The starting design is an antibody Fv modelled against a Knr4/Smi1-like domain-containing protein. HC and LC denote its heavy and light chains, and numbering runs sequentially along each chain.

Target: MNTNQVVKLIKNAKKSFFVGALDDAKIINIEDRLNVKLPDSYKWFLREYGTGGVIGVEIFGGGLRDIPTCVRETVDWRSYGLPEEFVVIENFGAGVYCLDTSRIENGECPVVDWEQGEGVGTQEYDDFLLFLIERF

Starting design: VH: QITLKESGPTLVKPTQTLTLTCTVSGFELRKYRINWIRQPPGKALEWLGVIRLKGSAKYNAAFMSRLTITKDNSKNQVVLTMNNMDPVDTATYYCARFTSIDLSDEKFYWGQGTLVTVSS VL: DIQMTQSPSSLSASVGDRVTITCKASQDIRNSLAWYQQKPGKAPKLLIYDATNLETGVPDRFSGSGYGTDFTFTISSLQPEDIATYFCQQYFRYPFTFGQGTKLEIK

Predicted complex (target, then binder):
């Protein structure tokens, strides 16, 4: 897992904001609350950054509140039909980008879009790090 | 600074095809969805469609039989094509970037709009 | 499609008055609702996003509330420059849809 390109994109961003990095106990708690296994790269993001992003992109994750932002958003979107194995990581208005944890292989899973009313769309990324590289 | 600007003809005859170009600046087009919206004089805004990051489009069902949205990321351009124009299609046409969750100073960006009149 | 029903269609008020405009969505849209101000010949100007959040540079006399289907837009103390048409937009589900607008006039 090579995070160097993402770190460089964050450092070179005109404006960025990240808060609420999580320790391993809280990351395990997220997995328990959502009943999923998270990919290694997303756990790296939770540990190093928590939640936040760059101009135009906000990634759900940890946060300063008791409930992590990814848990709050995922549980909320499940009430609107989101599949139980999806973890919400970004809202784009008409839908969300999600980790598809049903397809974990070698510690990573794809990122898919999910549009309200349409379901899984065509905007797939091979893993979370590639998603960040394309979004940041 | 982020900008979107619509360009194309301001007068079109009935049955002709309208082509409008949205030129974007200040962001990478490949990273954002771009919407087309129109407003007939004195009426509510109507969403026409969106082009997604990887080039697929979604259209309003009311227009989809005569509407095509494409883009060229290298030119920072999104193109709207609408066939078989009718006087009821007279409207101001906008392109827009809608980002619902954002760290930027502004959340939604609209072009200034371009009035297209459909008349013989 | 999600229908946005806005009321009233027009409103006349005095400077300093509190103004309230409502939008009702035909189905649950969470907080995915924006409020716009539009003056003649101009593009819509975003005032409120995600139902309650004030856009950068917008005066704090403007506010929004609601979640789900029922949304309210408020101007706490009407100013002369607030003469415009105001409308809501849902961005929860394609096609995005807009309220018909409220034409606000100063009496």
């Amino acid at each position: 897992m090579n995070t160097n390109q993402v770190v460089k994109l964050i450092k070179n961003a005109k404006k960025s904001f990240f808060v609420g990095a999580l320790d391993d106990a809280k990351i395990i708690n997220i997995e328990d609350r959502l009943n999923v296994k998270l990919p290694d790269s997303y756990k790296w993001f939770l540990r190093e950054y928590g939640t936040g992003g760059v101009i135009g992109v906000e990634i759900f994750g940890g946060g300063l509140r008791d409930i992590p932002t990814c848990v709050r958003e995922t549980v909320d979107w499940r009430s609107y039909g989101l599949p139980e194995e999806f973890v919400v990581i970004e809202n784009f208005g008409a839908g969300v980008y999600c980790l598809d944890t049903s397809r974990i292989e070698n510690g990573e899973c794809p990122v898919v879009d999910w549009e309200q009313g349409e379901g899984v769309g065509t905007q797939e990324y091979d893993d979370f790090l590639l998603f960040l590289i394309e979004r940041f | 600074q982020i900008t979107l600007k619509e360009s194309g003809p301001t007068l079109v005859k009935p049955t002709q095809t309208l082509t409008l170009t949205c030129t974007v600046s200040g962001f990478e087009l490949r990273k954002y969805r771009i919407n087309w919206i129109r407003q007939p004089p004195g009426k509510a805004l109507e969403w026409l469609g969106v082009i997604r990051l990887k080039g697929s489009a979604k259209y309003n069902a009311a227009f989809m039989s005569r509407l095509t949205i494409t883009k060229d990321n290298s030119k920072n351009q999104v193109v709207l094509t609408m066939n078989n124009m009718d006087p009821v299609d007279t409207a101001t046409y906008y392109c827009a970037r809608f980002t619902s969750i954002d760290l930027s100073d502004e959340k939604f960006y609209w072009g200034q709009g371009t009035l297209v009149t459909v008349s013989s | 499609d999600i229908q946005m029903t806005q009321s009233p269609s027009s409103l006349s008020a005095s400077v300093g008055d509190r103004v309230t405009i409502t939008c009702k969505a035909s189905q649950d849209i969470r907080n995915s609702l924006a409020w716009y101000q539009q003056k003649p010949g101009k593009a819509p100007k975003l005032l409120i996003y995600d139902a309650t959040n004030l856009e950068t540079g917008v005066p704090d006399r403007f506010s929004g509330s609601g979640y789900g289907t029922d949304f309210t837009f408020t101007i706490s103390s009407l100013q002369p420059e607030d003469i415009a048409t105001y409308f809501c937009q849902q961005y929860f589900r394609y096609p995005f849809t807009f309220g018909q607008g409220t034409k606000l006039e100063i009496k």

The first two HC loops meet the target's C-terminal region and pair basic side chains with its acidic ones. CDR-H3 lies along target Gly53 to Glu58 and reaches target Asn91, while the LC sits against target Trp77, Tyr80, Ala94 and Gln116. All structures and outcomes here are computed predictions, with no experimental test behind them.

## Design 1: LC arginine 30 to leucine

LC Arg30, in CDR-L1, forms a salt bridge with target Asp76 and lies against target Trp77 and Tyr80. Substituting leucine has a strongly negative predicted effect. The variant cannot be placed reliably, so its contacts are unknown. Leucine could plausibly cover an aromatic ring, but it has no charge to offer the aspartate.

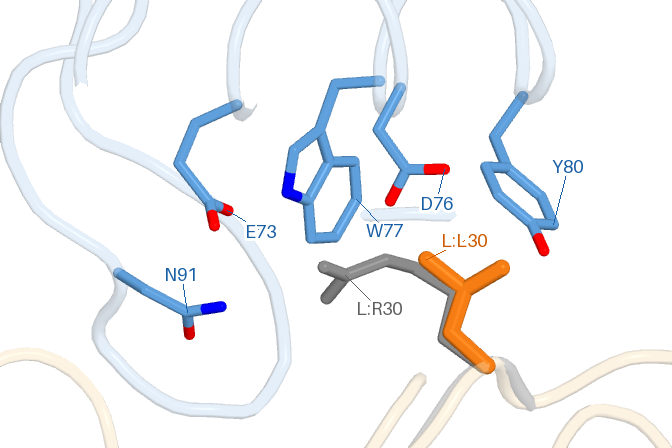
LC arginine 30 (gray) to leucine (orange), overlaid on the earlier pose, with target Asp76, Trp77 and Tyr80 in blue. Throughout, dashed lines are the polar contacts of just the one model drawn; a bond that most other predictions lack is treated as absent in the text.

## Design 2: HC serine 56 to isoleucine

In CDR-H2, HC Ser56 hydrogen-bonds to target Thr122 and Gln123. With isoleucine, the predicted effect is strongly negative. The new side chain rests on Thr122 without those bonds. HC Arg52 also loses Gln123, and HC Lys54 loses its backbone bond to Gln123 and its packing on target Tyr125. The small hydroxyl side chain probably helps seat the whole loop.

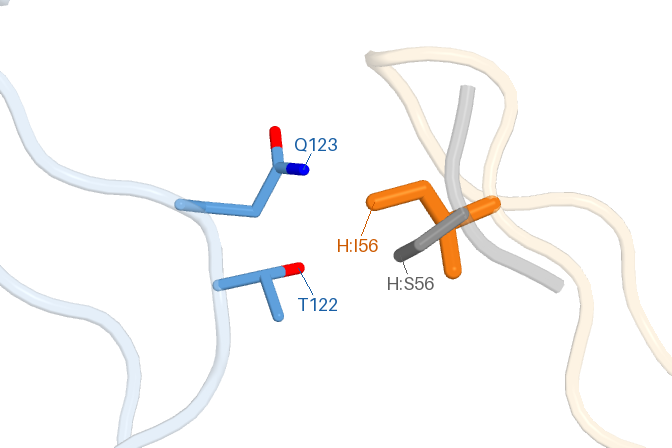
HC serine 56 to isoleucine, beside target Thr122 and Gln123.

## Design 3: LC phenylalanine 92 to leucine

LC Phe92, in CDR-L3, nestles among target Trp77, Tyr80 and Gln116. The predicted effect of leucine is large and negative. Of those partners it keeps only Trp77, and there are smaller rearrangements around HC Lys58 and Ile101. Hydrophobicity alone seems insufficient where a broad ring can span the patch.

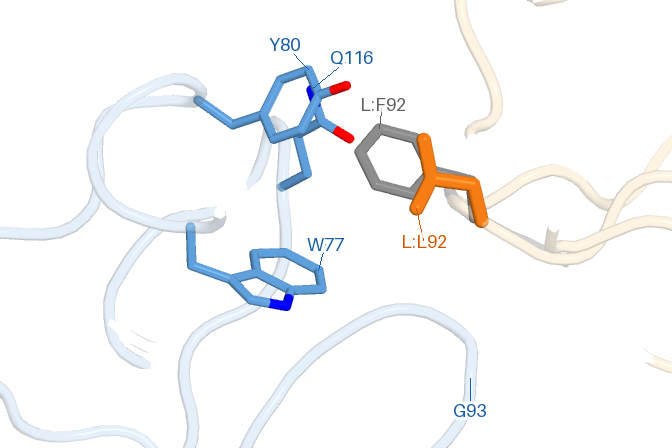
LC phenylalanine 92 to leucine, with target Trp77, Tyr80 and Gln116.

## Design 4: HC leucine 53 to aspartate

HC Leu53, in CDR-H2, only grazes target Tyr97, Gln123, Tyr125 and Arg135. Aspartate comes out about neutral in the prediction and is not kept. It gains a hydrogen bond to Tyr97 and a salt bridge with Arg135, while HC Lys54 loses its backbone bond to Gln123. That loss, plus the cost of stripping water from a carboxylate, may cancel the gains.

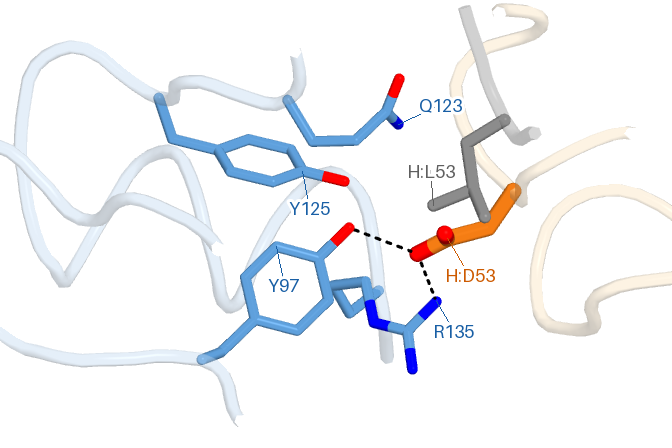
HC leucine 53 to aspartate, among target Tyr97, Gln123, Tyr125 and Arg135.

## Design 5: LC phenylalanine 92 to histidine

Histidine now replaces the LC Phe92 ring that touches target Trp77, Tyr80 and Gln116. The predicted effect is strongly negative, and no dependable pose emerges. Histidine is aromatic but smaller and more polar. Taken with leucine, it suggests that this position needs both a ring and a nonpolar surface.

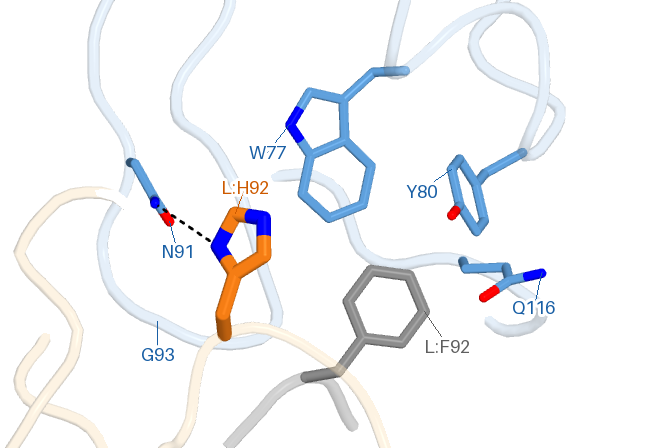
LC phenylalanine 92 to histidine, near target Trp77, Tyr80 and Gln116.

## Design 6: HC arginine 52 to glycine

HC Arg52, in CDR-H2, makes a salt bridge with target Glu115 and leans on target Gln123. Removing its side chain has an essentially neutral predicted effect, and the working design keeps arginine. The Fv adopts a different pose, with glycine just brushing target Glu118. Because the pose changes, this says little about the salt bridge's value in the original arrangement.

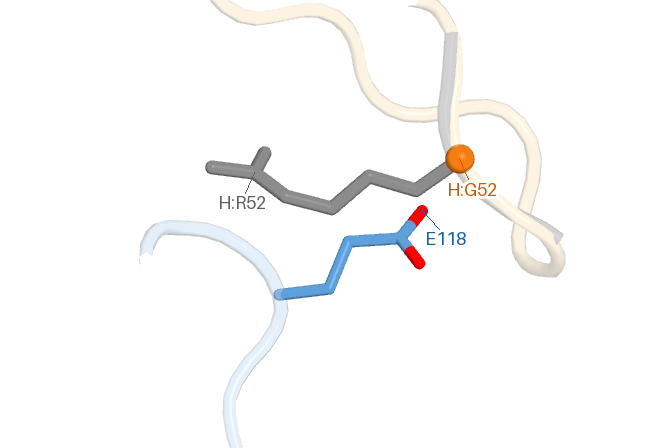
HC arginine 52 to glycine near target Glu118, with the earlier binder overlaid on the new pose.

## Design 7: HC aspartate 105 to glutamine

HC Asp105, in CDR-H3, has no consistent target partner. The prediction for glutamine is neutral, so aspartate stays. Glutamine only skims target Ile55, and HC Ile101 loses contact with target Phe60. Position 105 is probably too peripheral for this change to matter.

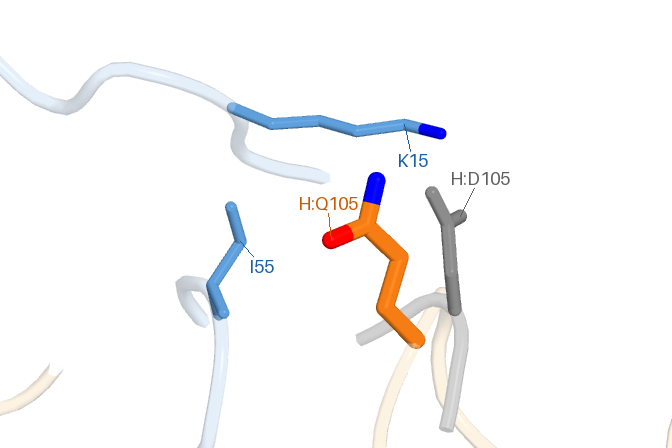
HC aspartate 105 to glutamine, with target Lys15 and Ile55.

## Design 8: HC lysine 54 to leucine

HC Lys54, in CDR-H2, lies along target Gln123 and Tyr125. Its backbone hydrogen-bonds to Gln123, and its side chain to the backbone of target Glu124. Leucine produces a large negative predicted effect, leaving the placement uncertain. Lysine likely suits this site because it combines a long stem for packing with an amino tip for hydrogen bonding.

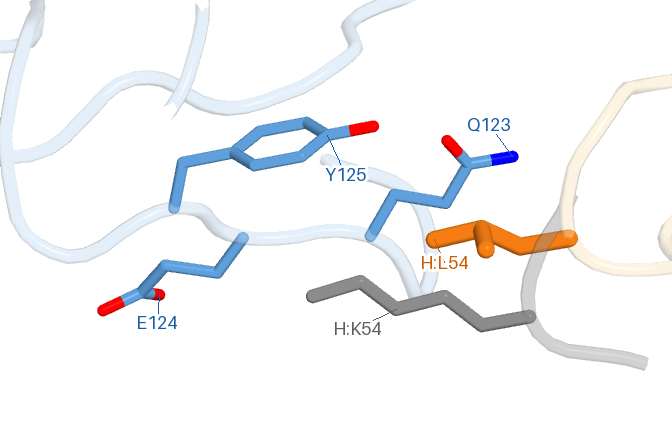
HC lysine 54 to leucine, alongside target Gln123, Glu124 and Tyr125.

## Design 9: LC tyrosine 94 to arginine

LC Tyr94, in CDR-L3, covers target Ala94 and Glu115. For arginine, the predicted effect is strongly negative, with no trustworthy pose to inspect. Glu115 already pairs with HC Arg33 and Arg52, so another positive charge may crowd that cluster while giving up the ring's packing.

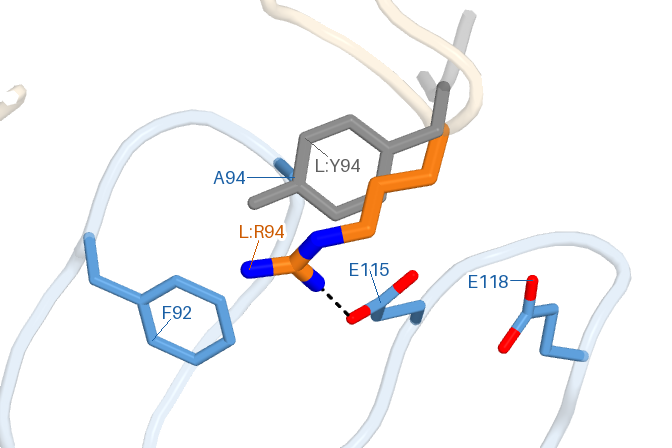
LC tyrosine 94 to arginine, near target Phe92, Ala94, Glu115 and Glu118.

## Design 10: HC isoleucine 101 to serine

HC Ile101, in CDR-H3, presses against target Glu58, Phe60 and Asn91. Serine has a positive predicted effect, and this variant replaces the start as the working design. HC Ser101 sits against target Gly56 instead. A compact polar residue may fit this stretch more easily than a branched hydrocarbon beside Glu58 and Asn91.

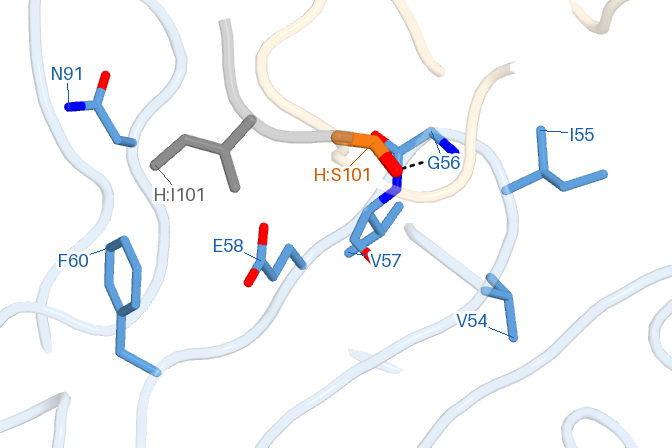
HC isoleucine 101 to serine, with target Gly56, Glu58, Phe60 and Asn91.

## Design 11: HC serine 104 to phenylalanine

Further along CDR-H3, HC Ser104 makes only glancing contact with target Ile55 and Gly56. The predicted effect of phenylalanine is positive, and it joins HC Ser101 in the working design.

The ring spreads over target Lys15, Ser16, Phe17, Val54 and Ile55. HC Leu103 shifts from Phe17 and Val54 to target Gly52 and Glu58, and HC Ser100 picks up a hydrogen bond to target Asn91. The likely benefit is fuller coverage of a largely hydrophobic patch that serine can hardly reach.

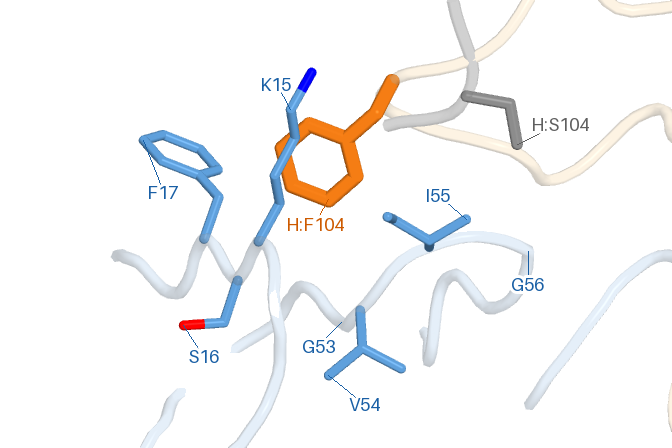
HC serine 104 to phenylalanine, with target Lys15, Ser16, Phe17, Val54 and Ile55.

## Design 12: HC tyrosine 32 to phenylalanine

HC Tyr32, in CDR-H1, rests on target Gly56. Dropping its hydroxyl is predicted to be neutral, and the substitution is not carried forward. Phenylalanine keeps the Gly56 contact, while elsewhere LC Arg30 gains packing against target Trp77. The ring appears to do the useful work at position 32.

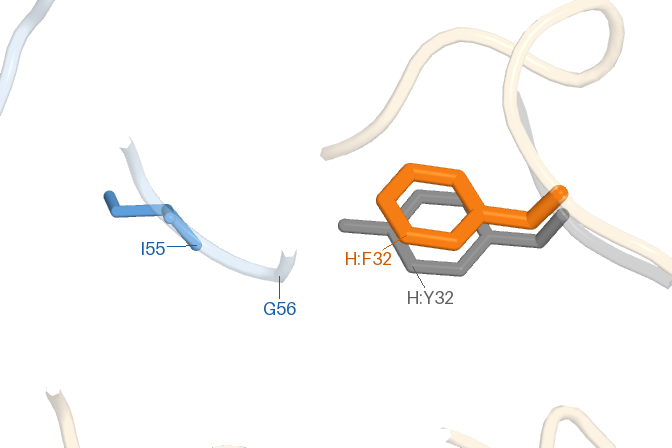
HC tyrosine 32 to phenylalanine, beside target Ile55 and Gly56.

## Design 13: HC serine 100 to phenylalanine

HC Ser100, in CDR-H3, hydrogen-bonds to the side chain of target Asn91 and the backbone of target Asn91 and Gly93. Phenylalanine gives a positive predicted effect and enters the working design alongside HC Ser101 and Phe104.

Its ring lies across target Asn91, Phe92 and Gly93, and the backbone of HC Asp102 gains a hydrogen bond to target Glu58. Burying this surface may be worth more than serine's hydrogen bonds, which compete with bonds to water.

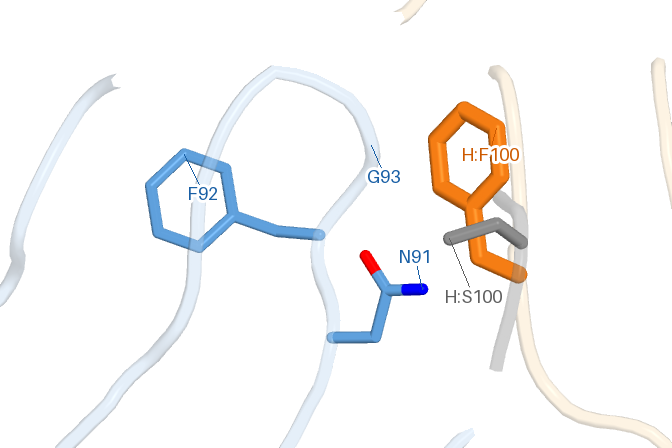
HC serine 100 to phenylalanine, with target Asn91, Phe92 and Gly93.

## Design 14: LC arginine 93 to lysine

LC Arg93, in CDR-L3, lies against target Gln116. With lysine the predicted effect is neutral, so arginine remains. Lysine makes the same contact, suggesting that either long, basic side chain serves.

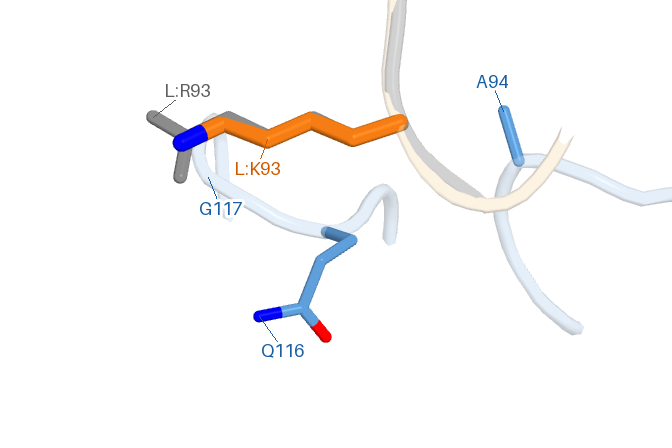
LC arginine 93 to lysine, near target Ala94, Gln116 and Gly117.

## Design 15: HC tyrosine 32 to phenylalanine

This substitution returns in a working design where HC Tyr32 both touches target Gly56 and hydrogen-bonds to the backbone of target Ile55. The predicted effect is again neutral, and tyrosine stays. Phenylalanine keeps the packing but cannot make the bond, which therefore seems to contribute little.

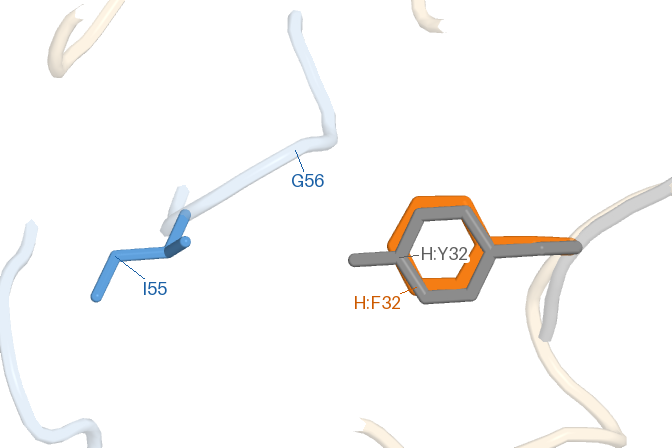
HC tyrosine 32 to phenylalanine, with target Ile55 and Gly56.

## Design 16: HC threonine 99 to serine

HC Thr99, in CDR-H3, also sits against target Gly56. Serine is roughly neutral in the prediction and is not adopted. The Gly56 contact becomes faint, and HC Arg30 loses its salt bridge with target Glu134. The contacts do not explain why these losses are tolerated.

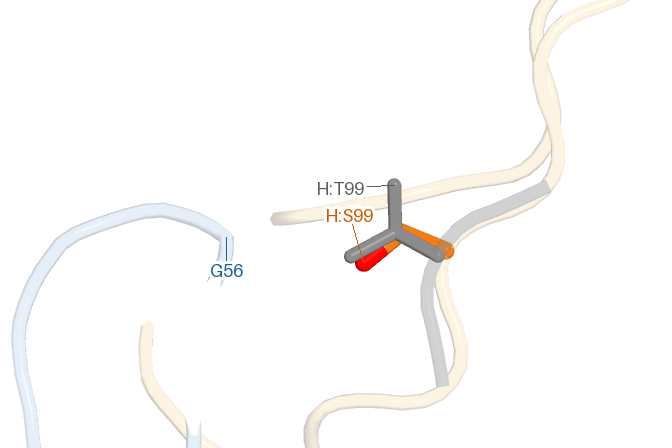
HC threonine 99 to serine, next to target Gly56.

## Design 17: HC serine 101 to asparagine

HC Ser101 touches target Gly56 in the working design. Changing it to asparagine has a neutral predicted effect, so serine is retained. Asparagine lightly brushes target Gly56, Val57 and Glu58, and HC Asp102 loses its backbone bond to Glu58. Read with the isoleucine result, this suggests that modest size and polarity matter more here than close packing.

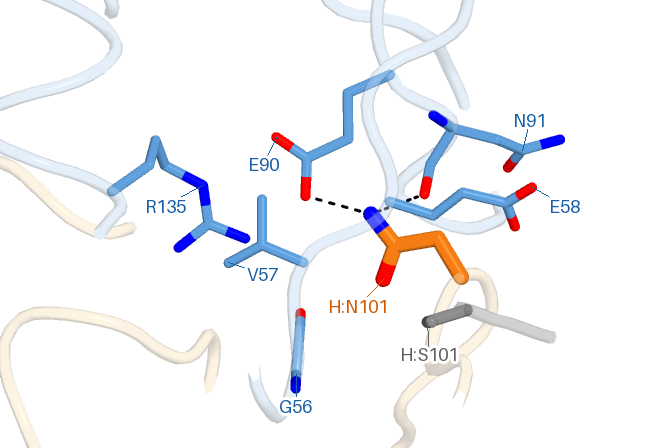
HC serine 101 to asparagine, near target Gly56, Val57 and Glu58.

## The resulting design

The best design overall carries HC isoleucine 101 to serine, serine 104 to phenylalanine and serine 100 to phenylalanine. Their combined predicted effect relative to the start is strongly positive, and the interface is modelled with confidence.

Final design: VH: QITLKESGPTLVKPTQTLTLTCTVSGFELRKYRINWIRQPPGKALEWLGVIRLKGSAKYNAAFMSRLTITKDNSKNQVVLTMNNMDPVDTATYYCARFTFSDLFDEKFYWGQGTLVTVSS VL: DIQMTQSPSSLSASVGDRVTITCKASQDIRNSLAWYQQKPGKAPKLLIYDATNLETGVPDRFSGSGYGTDFTFTISSLQPEDIATYFCQQYFRYPFTFGQGTKLEIK

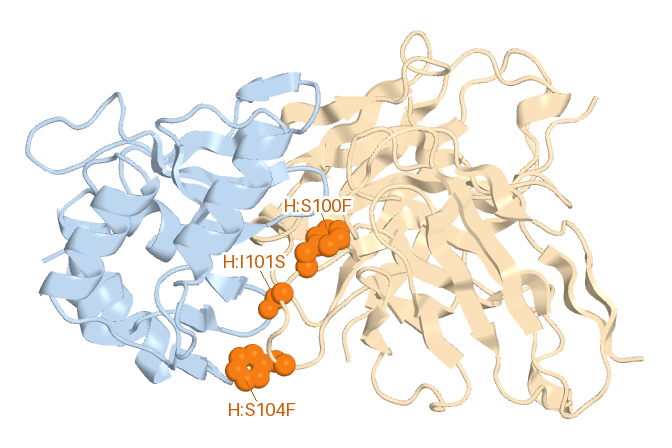
The final complex, with the target in pale blue, the binder in pale orange and side chains that differ from the start as orange spheres.

Against this target, the predictions favor a CDR-H3 with aromatic rings at HC 100, over target Asn91 to Gly93, and HC 104, over the patch around target Phe17, Val54 and Ile55. At HC 101, they prefer a small polar residue to isoleucine.

They also favor keeping HC Lys54 and Ser56 for hydrogen bonds to target Thr122 through Glu124, LC Arg30 opposite target Asp76, LC Phe92 against target Trp77 and Tyr80, and LC Tyr94 over target Ala94 and Glu115. The substitutions tried at HC 32, 53, 99 and 105 and LC 93 make little predicted difference, as does glycine at HC 52, although it changes the pose.

The predictions argue against replacing the polar side chains at HC 54, HC 56 or LC 30 with aliphatic ones, making LC 92 smaller or more polar, or trading the ring at LC 94 for arginine.